Tuning a nanobody against the repressor Rex

The target is Rex from Lactobacillales, a transcriptional repressor that senses the cell's redox state. The sequence used here may cover only one domain of the protein.

Target sequence: LTNVALVGVGNLGRALLNYNFKRSNNIRISCAFDINKEITGRILSGVPVYDMKDLKQQLSDQQISIAILTVPSTAAQKTTDEMVDAGVKGIMNFTPIRLSAPASVRVQNVDLATELQTLIYFLDSERQKNDEL

The binder is a nanobody of 118 residues, with the starting sequence: QVQLVETGGGLVQPGGSLKLSCAASGSISRFYRVGWYRQAPGKQRELVATMTSSGDIASEDSVKGRFTISRDNAKNTVYLQMNSLKPEDTAVYYCNAREKGSSSDEYWGQGTQVTVSS

Computed backbone of the complex, before any changes:
């Protein structure tokens, strides 16, 4: 089981929390982070949302090396720098920003519209298969 | 190997209060997260409240302001203070803890029944 962090809990972030790889038994979004105090301290789709100030501690304690980035474009690079400082080794980047990161960090860029629709399709297909059994 | 044992469940009238305790057989400082889940008959187990090792708390919307998670490191015990209880809070409540340095090591208690009824 691999714990993954979600950084940014806007509309796309919430969609990813609802998905949460529920049809996979080896991946889990175990925590989420945001700066918006109306969202921090909540549990959304079974995932606790914490303040960004706790990012490094949580990544270290959970041995999280992969994070999903869904913050606004204006915050994308600054947030990436914080994630790298916290020990992230892989970033799934949903922002349209080309991120700068050390060579030791793998950034996987995602076309938002195409990839989100693909995830929704696979979730619906997997749920239908599980329900038939 | 850690054992978690819940106590404090029972029957209570609507509007009442209960305090659940979860005693750990070892130091709770080893966990990056402790929390309470509940499962009502026929429903999926849901996370109700959680606390990180640094004291950050998250709560489910339906219990926010009514339930408070806390801990006493000296007693290796996690608490859930439940106030303003409603019939919808009726469930088996489970203590859960997740060990630092592992993504897969977590421990569950046996559960304690909370029933809110007239």
């Amino acid at each position: 089981l691999t714990n993954v962090a979600l950084v940014g809990v806007g509309n796309l972030g919430r969609a990813l929390l609802n998905y949460n790889f529920k049809r996979s038994n080896n991946i889990r979004i175990s925590c989420a982070f945001d700066i918006n105090k109306e969202i921090t301290g909540r549990i959304l789709s079974g995932v606790p949302v914490y303040d960004m100030k706790d990012l490094k501690q949580q990544l270290s304690d959970q041995q999280i090396s992969i994070a999903i980035l869904t913050v606004p474009s204006t915050a994308a690079q600054k947030t990436t720098d914080e994630m790298v400082d916290a020990g992230v080794k892989g970033i799934m980047n949903f922002t349209p920003i080309r991120l700068s990161a050390p060579a030791s960090v793998r950034v996987q860029n995602v076309d938002l519209a195409t990839e989100l629709q693909t995830l929704i399709y696979f979730l619906d297909s997997e749920r239908q298969k599980n329900d038939e059994l | 190997q850690v054992q978690l044992v819940e106590t404090g469940g029972g029957l209570v009238q609507p509007g009442g209060s209960l305090k659940l305790s979860c005693a750990a057989s070892g130091s709770i400082s080893r966990f990056y997260r402790v929390g309470w889940y509940r499962q009502a008959p026929g429903k999926q187990r849901e996370l109700v409240a959680t606390m990180t090792s640094s004291g950050d708390i998250a709560s489910e919307d339906s219990v926010k302001g009514r339930f408070t998670i806390s801990r006493d490191n000296a007693k290796n015990t996690v608490y859930l203070q439940m106030n303003s209880l409603k019939p919808e809070d009726t469930a088996v409540y489970y203590c859960n803890a997740r060990e630092k340095g592992s993504s897969s090591d977590e421990y569950w208690g046996q559960g304690t029944q909370v029933t809110v009824s007239s």

The site on Rex has a strand region that includes G41, R42, I43, P48 and Y50, and a helical face bearing D54, Q58, D61 and Q62, with Q63 just beyond it. Target residues N3, R28 and S30 also line the site. Both chains are numbered sequentially, so the nanobody's positions do not follow an antibody numbering scheme.

Every structure and every effect on binding described here is a computed estimate, plausible but never measured. Each trial mutates the current lead, meaning the best design so far, and is compared with it.

Trial 1. The mutation Y32N shortens a CDR1 residue whose ring rests against target D61 and Q62. Predicted affinity is far lower, and the starting design remains the current lead. The variant has no reliable docked position, so its contacts cannot be read. A small amide probably cannot replace the broad surface that tyrosine lays on the helix.

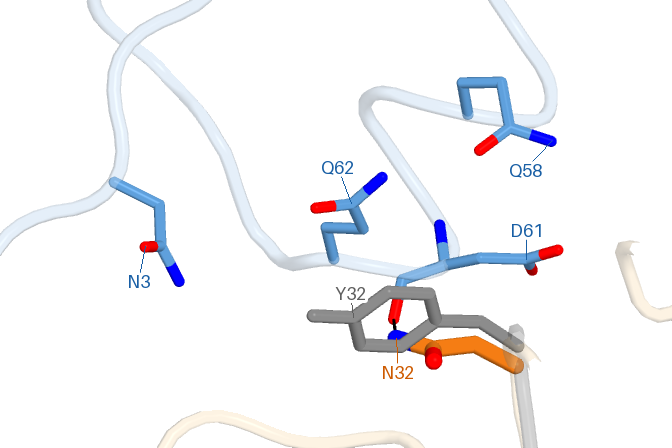
Y32N is shown near target N3, Q58, D61 and Q62, with the old side chain in gray, the new one in orange and target residues in blue. Here and below, any dashes link polar atoms that lie close in one sampled model; the description keeps to bonds found in a majority of the models.

Trial 2. In CDR2, I57P replaces an isoleucine that only grazes target G41. The variant scores above the starting design and becomes the current lead. Proline grazes G41 just as lightly, and binder D56 stops packing against target Y50, so the contacts do not explain the gain. Proline restricts the backbone and may help hold this segment in a shape suited to binding.

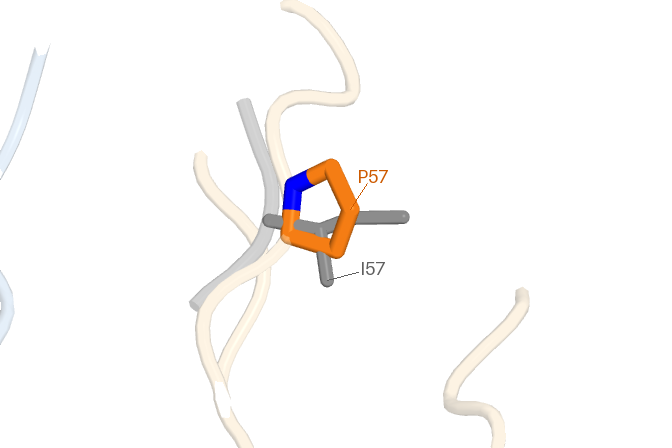
The I57P mutation is shown with no target residue close enough to be drawn.

Trial 3. S59I puts a branched, nonpolar side chain on a CDR2 residue whose backbone hydrogen-bonds to the backbones of target G41 and I43. Predicted affinity is essentially unchanged, and the mutation is not kept. The backbone bonds persist, while binder L47, A58 and S102 gain packing against target G46, I43 and Q63, respectively, to no net benefit. Position 59 seems to contribute through its main chain, which isoleucine supplies as well as serine does.

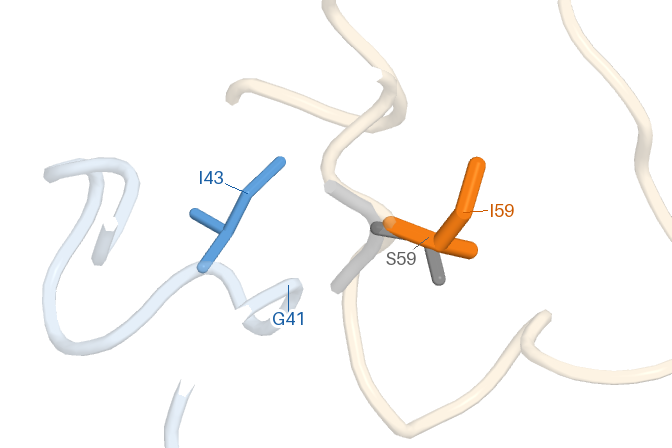
S59I is shown beside target G41 and I43.

Trial 4. Y32L exchanges the binder tyrosine lying on target D61 and Q62 for leucine. This design scores far below the current lead and is dropped. No convincing complex is predicted. Since leucine fares as poorly as asparagine, hydrophobicity alone appears insufficient, and the size or flatness of the ring may be what counts.

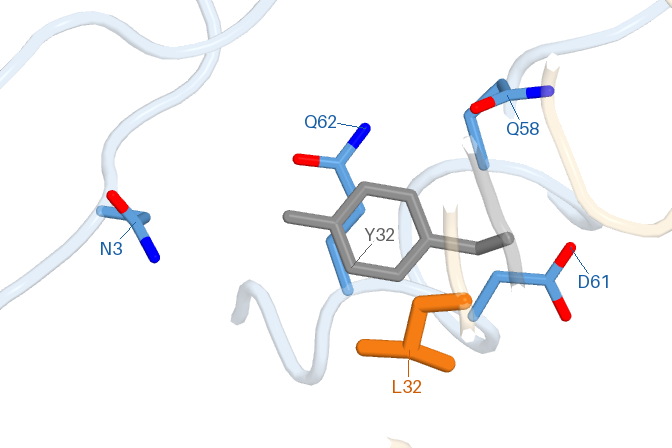
Y32L is shown with target N3, Q58, D61 and Q62.

Trial 5. R98K and S104G are made together in CDR3. Binder R98 sits near the likewise positive target R28, while S104 has no lasting contact with Rex. Predicted affinity is lower, so neither mutation is carried forward. Neither new residue holds a contact. Elsewhere, binder R33 now hydrogen-bonds to the backbone of target S30 and packs on P48, and the backbone of binder S102 bonds to target Q63. These gains do not account for a decline, and this trial cannot assign it to either mutation.

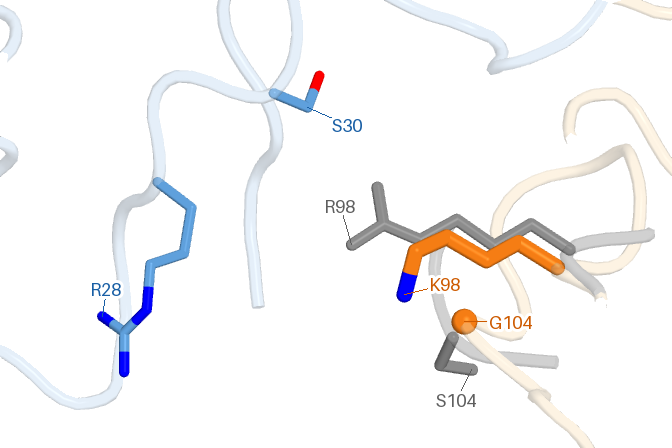
R98K and S104G are shown with target R28 and S30.

Trial 6. A58D introduces a carboxylate where a CDR2 alanine nestles against target G41 and P48. The variant falls far below the current lead in predicted affinity and is discarded. It cannot be placed on the target with confidence. The likely difficulty is that a snug spot between glycine and proline offers little room for a larger group and little compensation for stripping water from a charge.

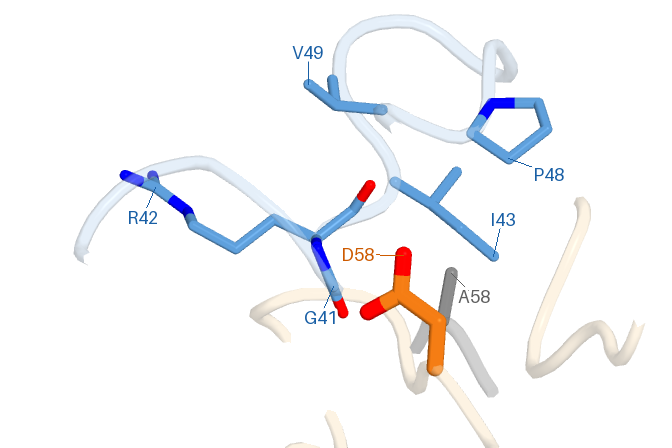
The A58D variant is laid onto the earlier design's pose, near target G41, R42, I43, P48 and V49.

Trial 7. Y32F removes the hydroxyl from the binder ring that packs on target D61 and Q62. The variant scores about level with the current lead, which keeps its tyrosine. Phenylalanine packs on the same target residues. Taken with the asparagine and leucine variants, this suggests that the aromatic ring does the work and the hydroxyl is dispensable.

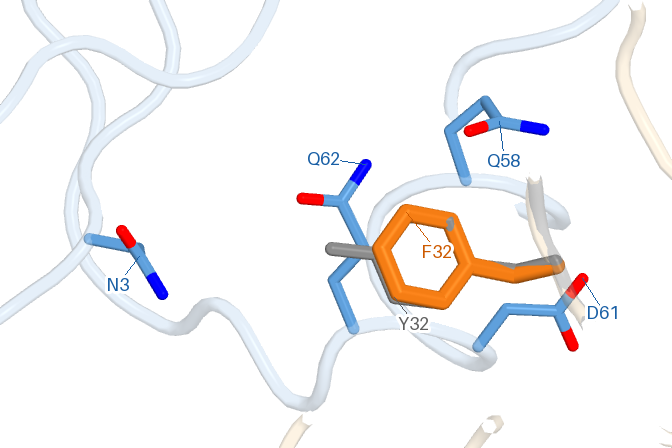
Y32F is shown with target N3, Q58, D61 and Q62.

Trial 8. S59A trims the binder serine whose main chain pairs with target G41 and I43. Predicted affinity hardly moves, and serine stays. Alanine makes the same backbone hydrogen bonds. Serine, isoleucine and alanine all perform alike, as expected if the side chain matters little to this contact.

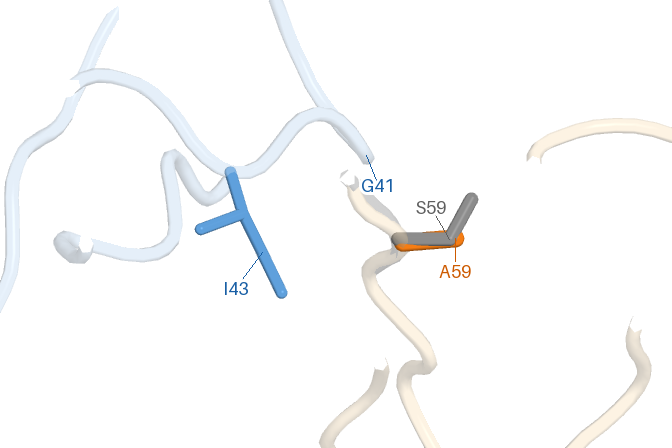
S59A is shown beside target G41 and I43.

Trial 9. In CDR1, R33K swaps one positive residue for another at a position that only brushes target P48 and Y50. Predicted affinity is far lower, and the current lead stands. The variant finds no dependable binding position, an effect that the light contacts of R33 do not explain. Arginine's flat guanidinium group may support the surrounding binder structure in a way that lysine's amine cannot.

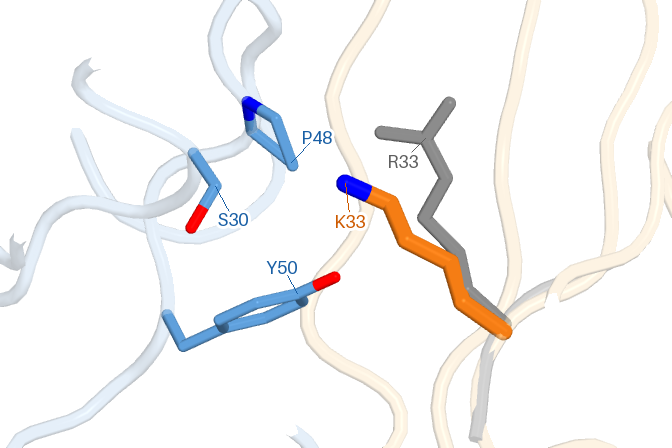
The R33K variant is laid onto the earlier design's pose, near target S30, P48 and Y50.

Trial 10. K100N replaces a CDR3 lysine that packs against target D61. The result scores far below the current lead and is set aside. Its placement on Rex is too uncertain to yield contacts. Asparagine lacks both the reach of lysine and its positive charge, either of which could matter beside an aspartate.

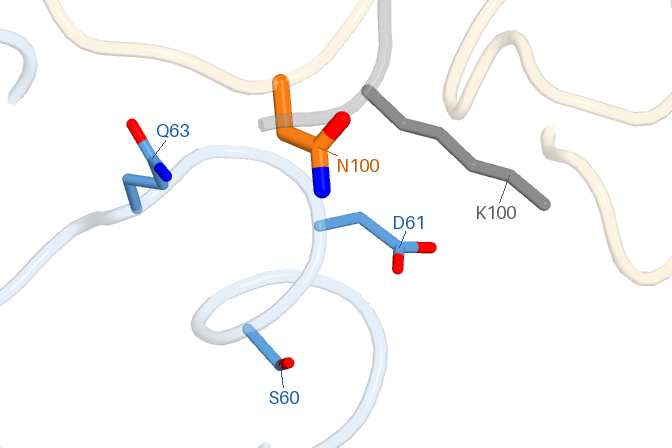
K100N is shown with target S60, D61 and Q63.

Trial 11. T50W in CDR2 is combined with S102T in CDR3. In the current lead, binder T50 lightly touches target I43, P48 and Y50, and binder S102 just reaches target Q63. Predicted affinity is far lower, and both mutations are left behind. No trustworthy complex emerges. Crowding of the target strands by the bulky tryptophan is a plausible cause, but neither mutation is tested alone.

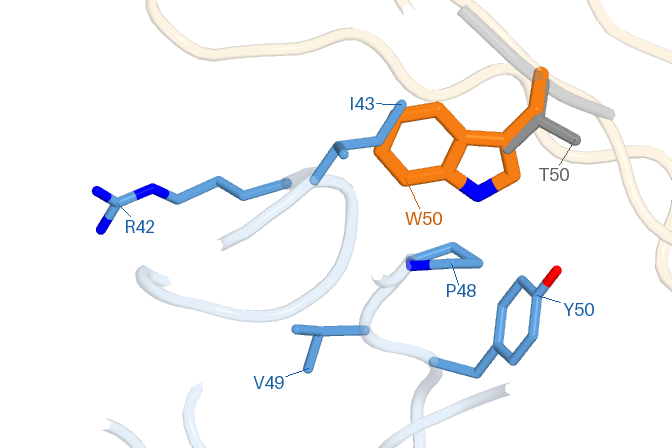
T50W is shown with the variant laid onto the earlier design's pose, near target R42, I43, P48, V49 and Y50.

Trial 12. S102R and S103N alter neighboring CDR3 residues. Binder S102 has only a glancing contact with target Q63, while S103 hydrogen-bonds to the backbone of target L1 and, through its own backbone, to target N3. Predicted affinity is higher, and the double mutant becomes the current lead. R102 packs on Q63 and hydrogen-bonds to it, whereas N103 keeps no steady contact. A firmer hold on Q63 may outweigh the bonds lost near the target's N-terminus, although the credit belongs to the pair.

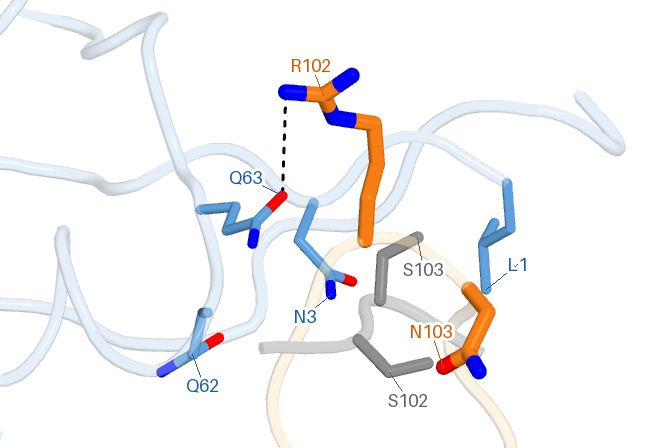
S102R and S103N are shown with target L1, N3, Q62 and Q63.

Trial 13. R98K is now made alone, replacing the binder arginine that lies near target R28. It scores below the current lead, so arginine is retained. K98 makes no stable contact, and binder R33 again gains a bond to the backbone of target S30 and packing on P48. This mutation could therefore account for the decline in trial 5, though the contacts do not show why. Arginine may help shape CDR3 enough to offset the nearby like charge.

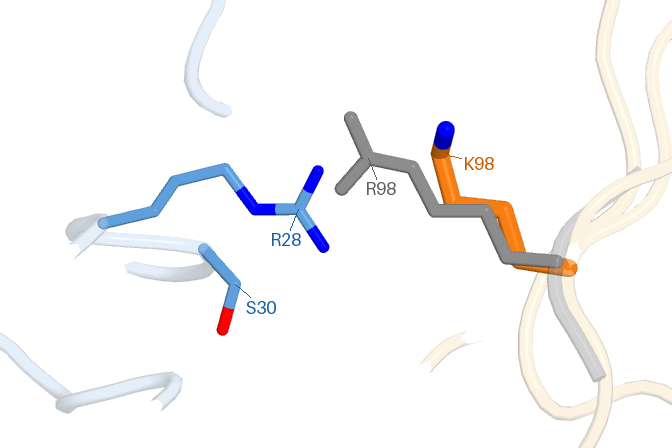
R98K is shown with target R28 and S30.

Trial 14. S104Q lengthens a CDR3 residue that has no persistent contact with Rex. Predicted affinity is about the same, and the mutation is not adopted. Q104 hydrogen-bonds to target N3 and to the backbone of target Q62. Such bonds may merely replace bonds to water while restraining a flexible side chain, leaving no net gain.

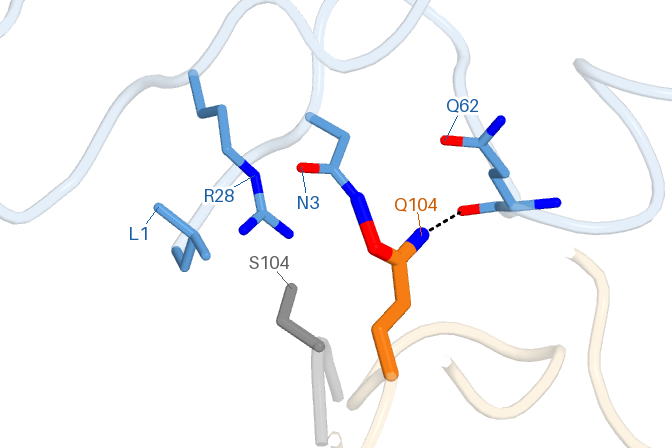
S104Q is shown with target L1, N3, R28 and Q62.

Trial 15. K100G and G101Y change CDR3 where it meets target D61. Binder K100 packs on that residue, and G101 forms a main-chain hydrogen bond with its backbone. The pair scores far below the current lead and is not kept. The binding position is again unresolved. Losing the lysine may be enough, as K100N suggests, but tyrosine could also disturb a close backbone approach that suits glycine. The two effects cannot be separated here.

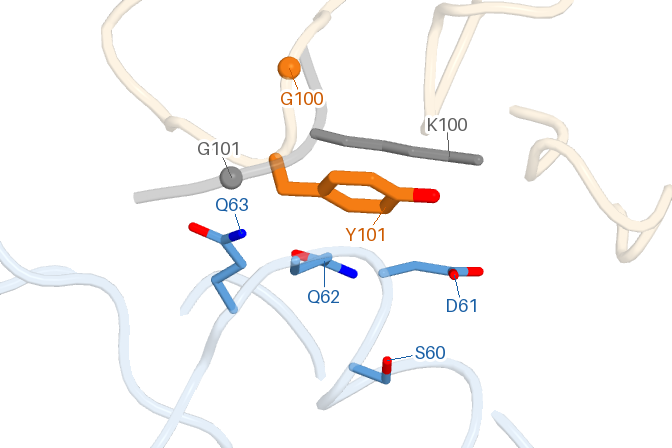
K100G and G101Y are shown with target S60, D61, Q62 and Q63.

Trial 16. D56S replaces a CDR2 aspartate that lies close to the similarly negative target D54. Predicted affinity is higher, and this variant becomes the current lead. S56 hydrogen-bonds to D54 and packs against target Y50, restoring a contact lost in trial 2. The likely reason for the gain is that a small, neutral hydrogen-bond donor turns a repulsion into an attraction.

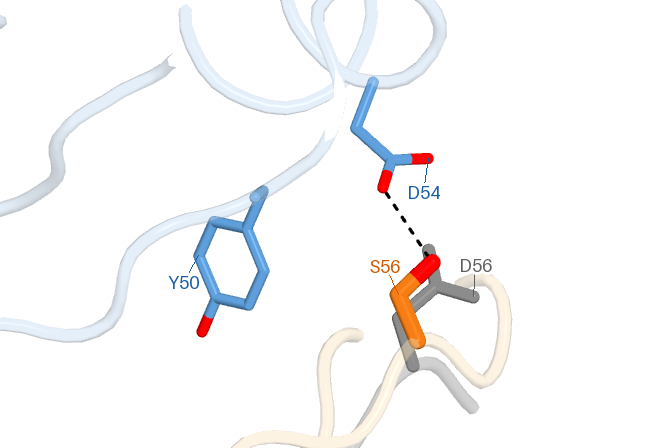
D56S is shown with target Y50 and D54.

The best design overall is the product of trial 16, carrying D56S, I57P, S102R and S103N. Its predicted affinity is far higher than that of the starting design, and its interface is modelled with confidence.

Final sequence: QVQLVETGGGLVQPGGSLKLSCAASGSISRFYRVGWYRQAPGKQRELVATMTSSGSPASEDSVKGRFTISRDNAKNTVYLQMNSLKPEDTAVYYCNAREKGRNSDEYWGQGTQVTVSS

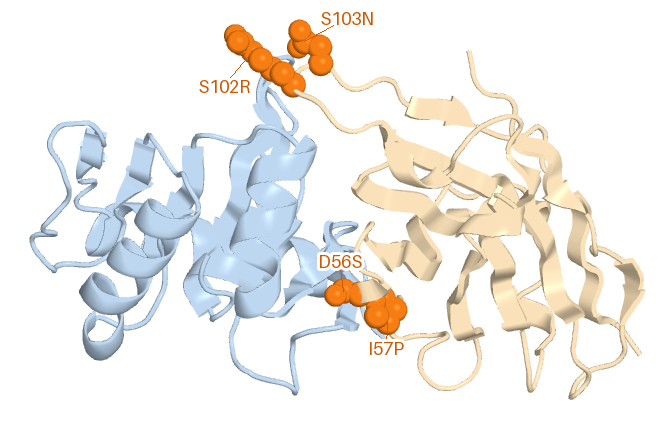
The whole final complex is shown with the target in pale blue, the binder in pale orange and the side chains that differ from the start as orange spheres.

Along the target helix, the predictions favor an aromatic ring at binder position 32, either tyrosine or phenylalanine, against D61 and Q62. Target D61 also receives a hydrogen bond from binder S53, packing from K100 and a backbone bond from G101. Opposite target D54, neutral serine at binder position 56 is preferred to aspartate. Near target Q63, binder R102 is favored when paired with N103, and in the final model it packs on Q63 and bonds to it through the backbone.

Along the target strands, the predictions favor alanine at binder position 58, proline at 57, and a backbone at 59 that pairs with G41 and I43, whether it carries serine, alanine or isoleucine. Binder L47, T50 and T52 pack on target I43, P48 and Y50, respectively, and the binder's own D61 forms a salt bridge with target R42, though none of these is tested in isolation.

The changes to avoid, by these predictions, are losing the ring at binder position 32, placing aspartate at 58, shortening K100, and substituting lysine for R33 or R98, even though those arginines make little favorable contact with Rex. Tryptophan at 50 and tyrosine at 101 are suspect, but only on the evidence of paired mutations. Extra contacts alone do not reliably raise predicted affinity at this site.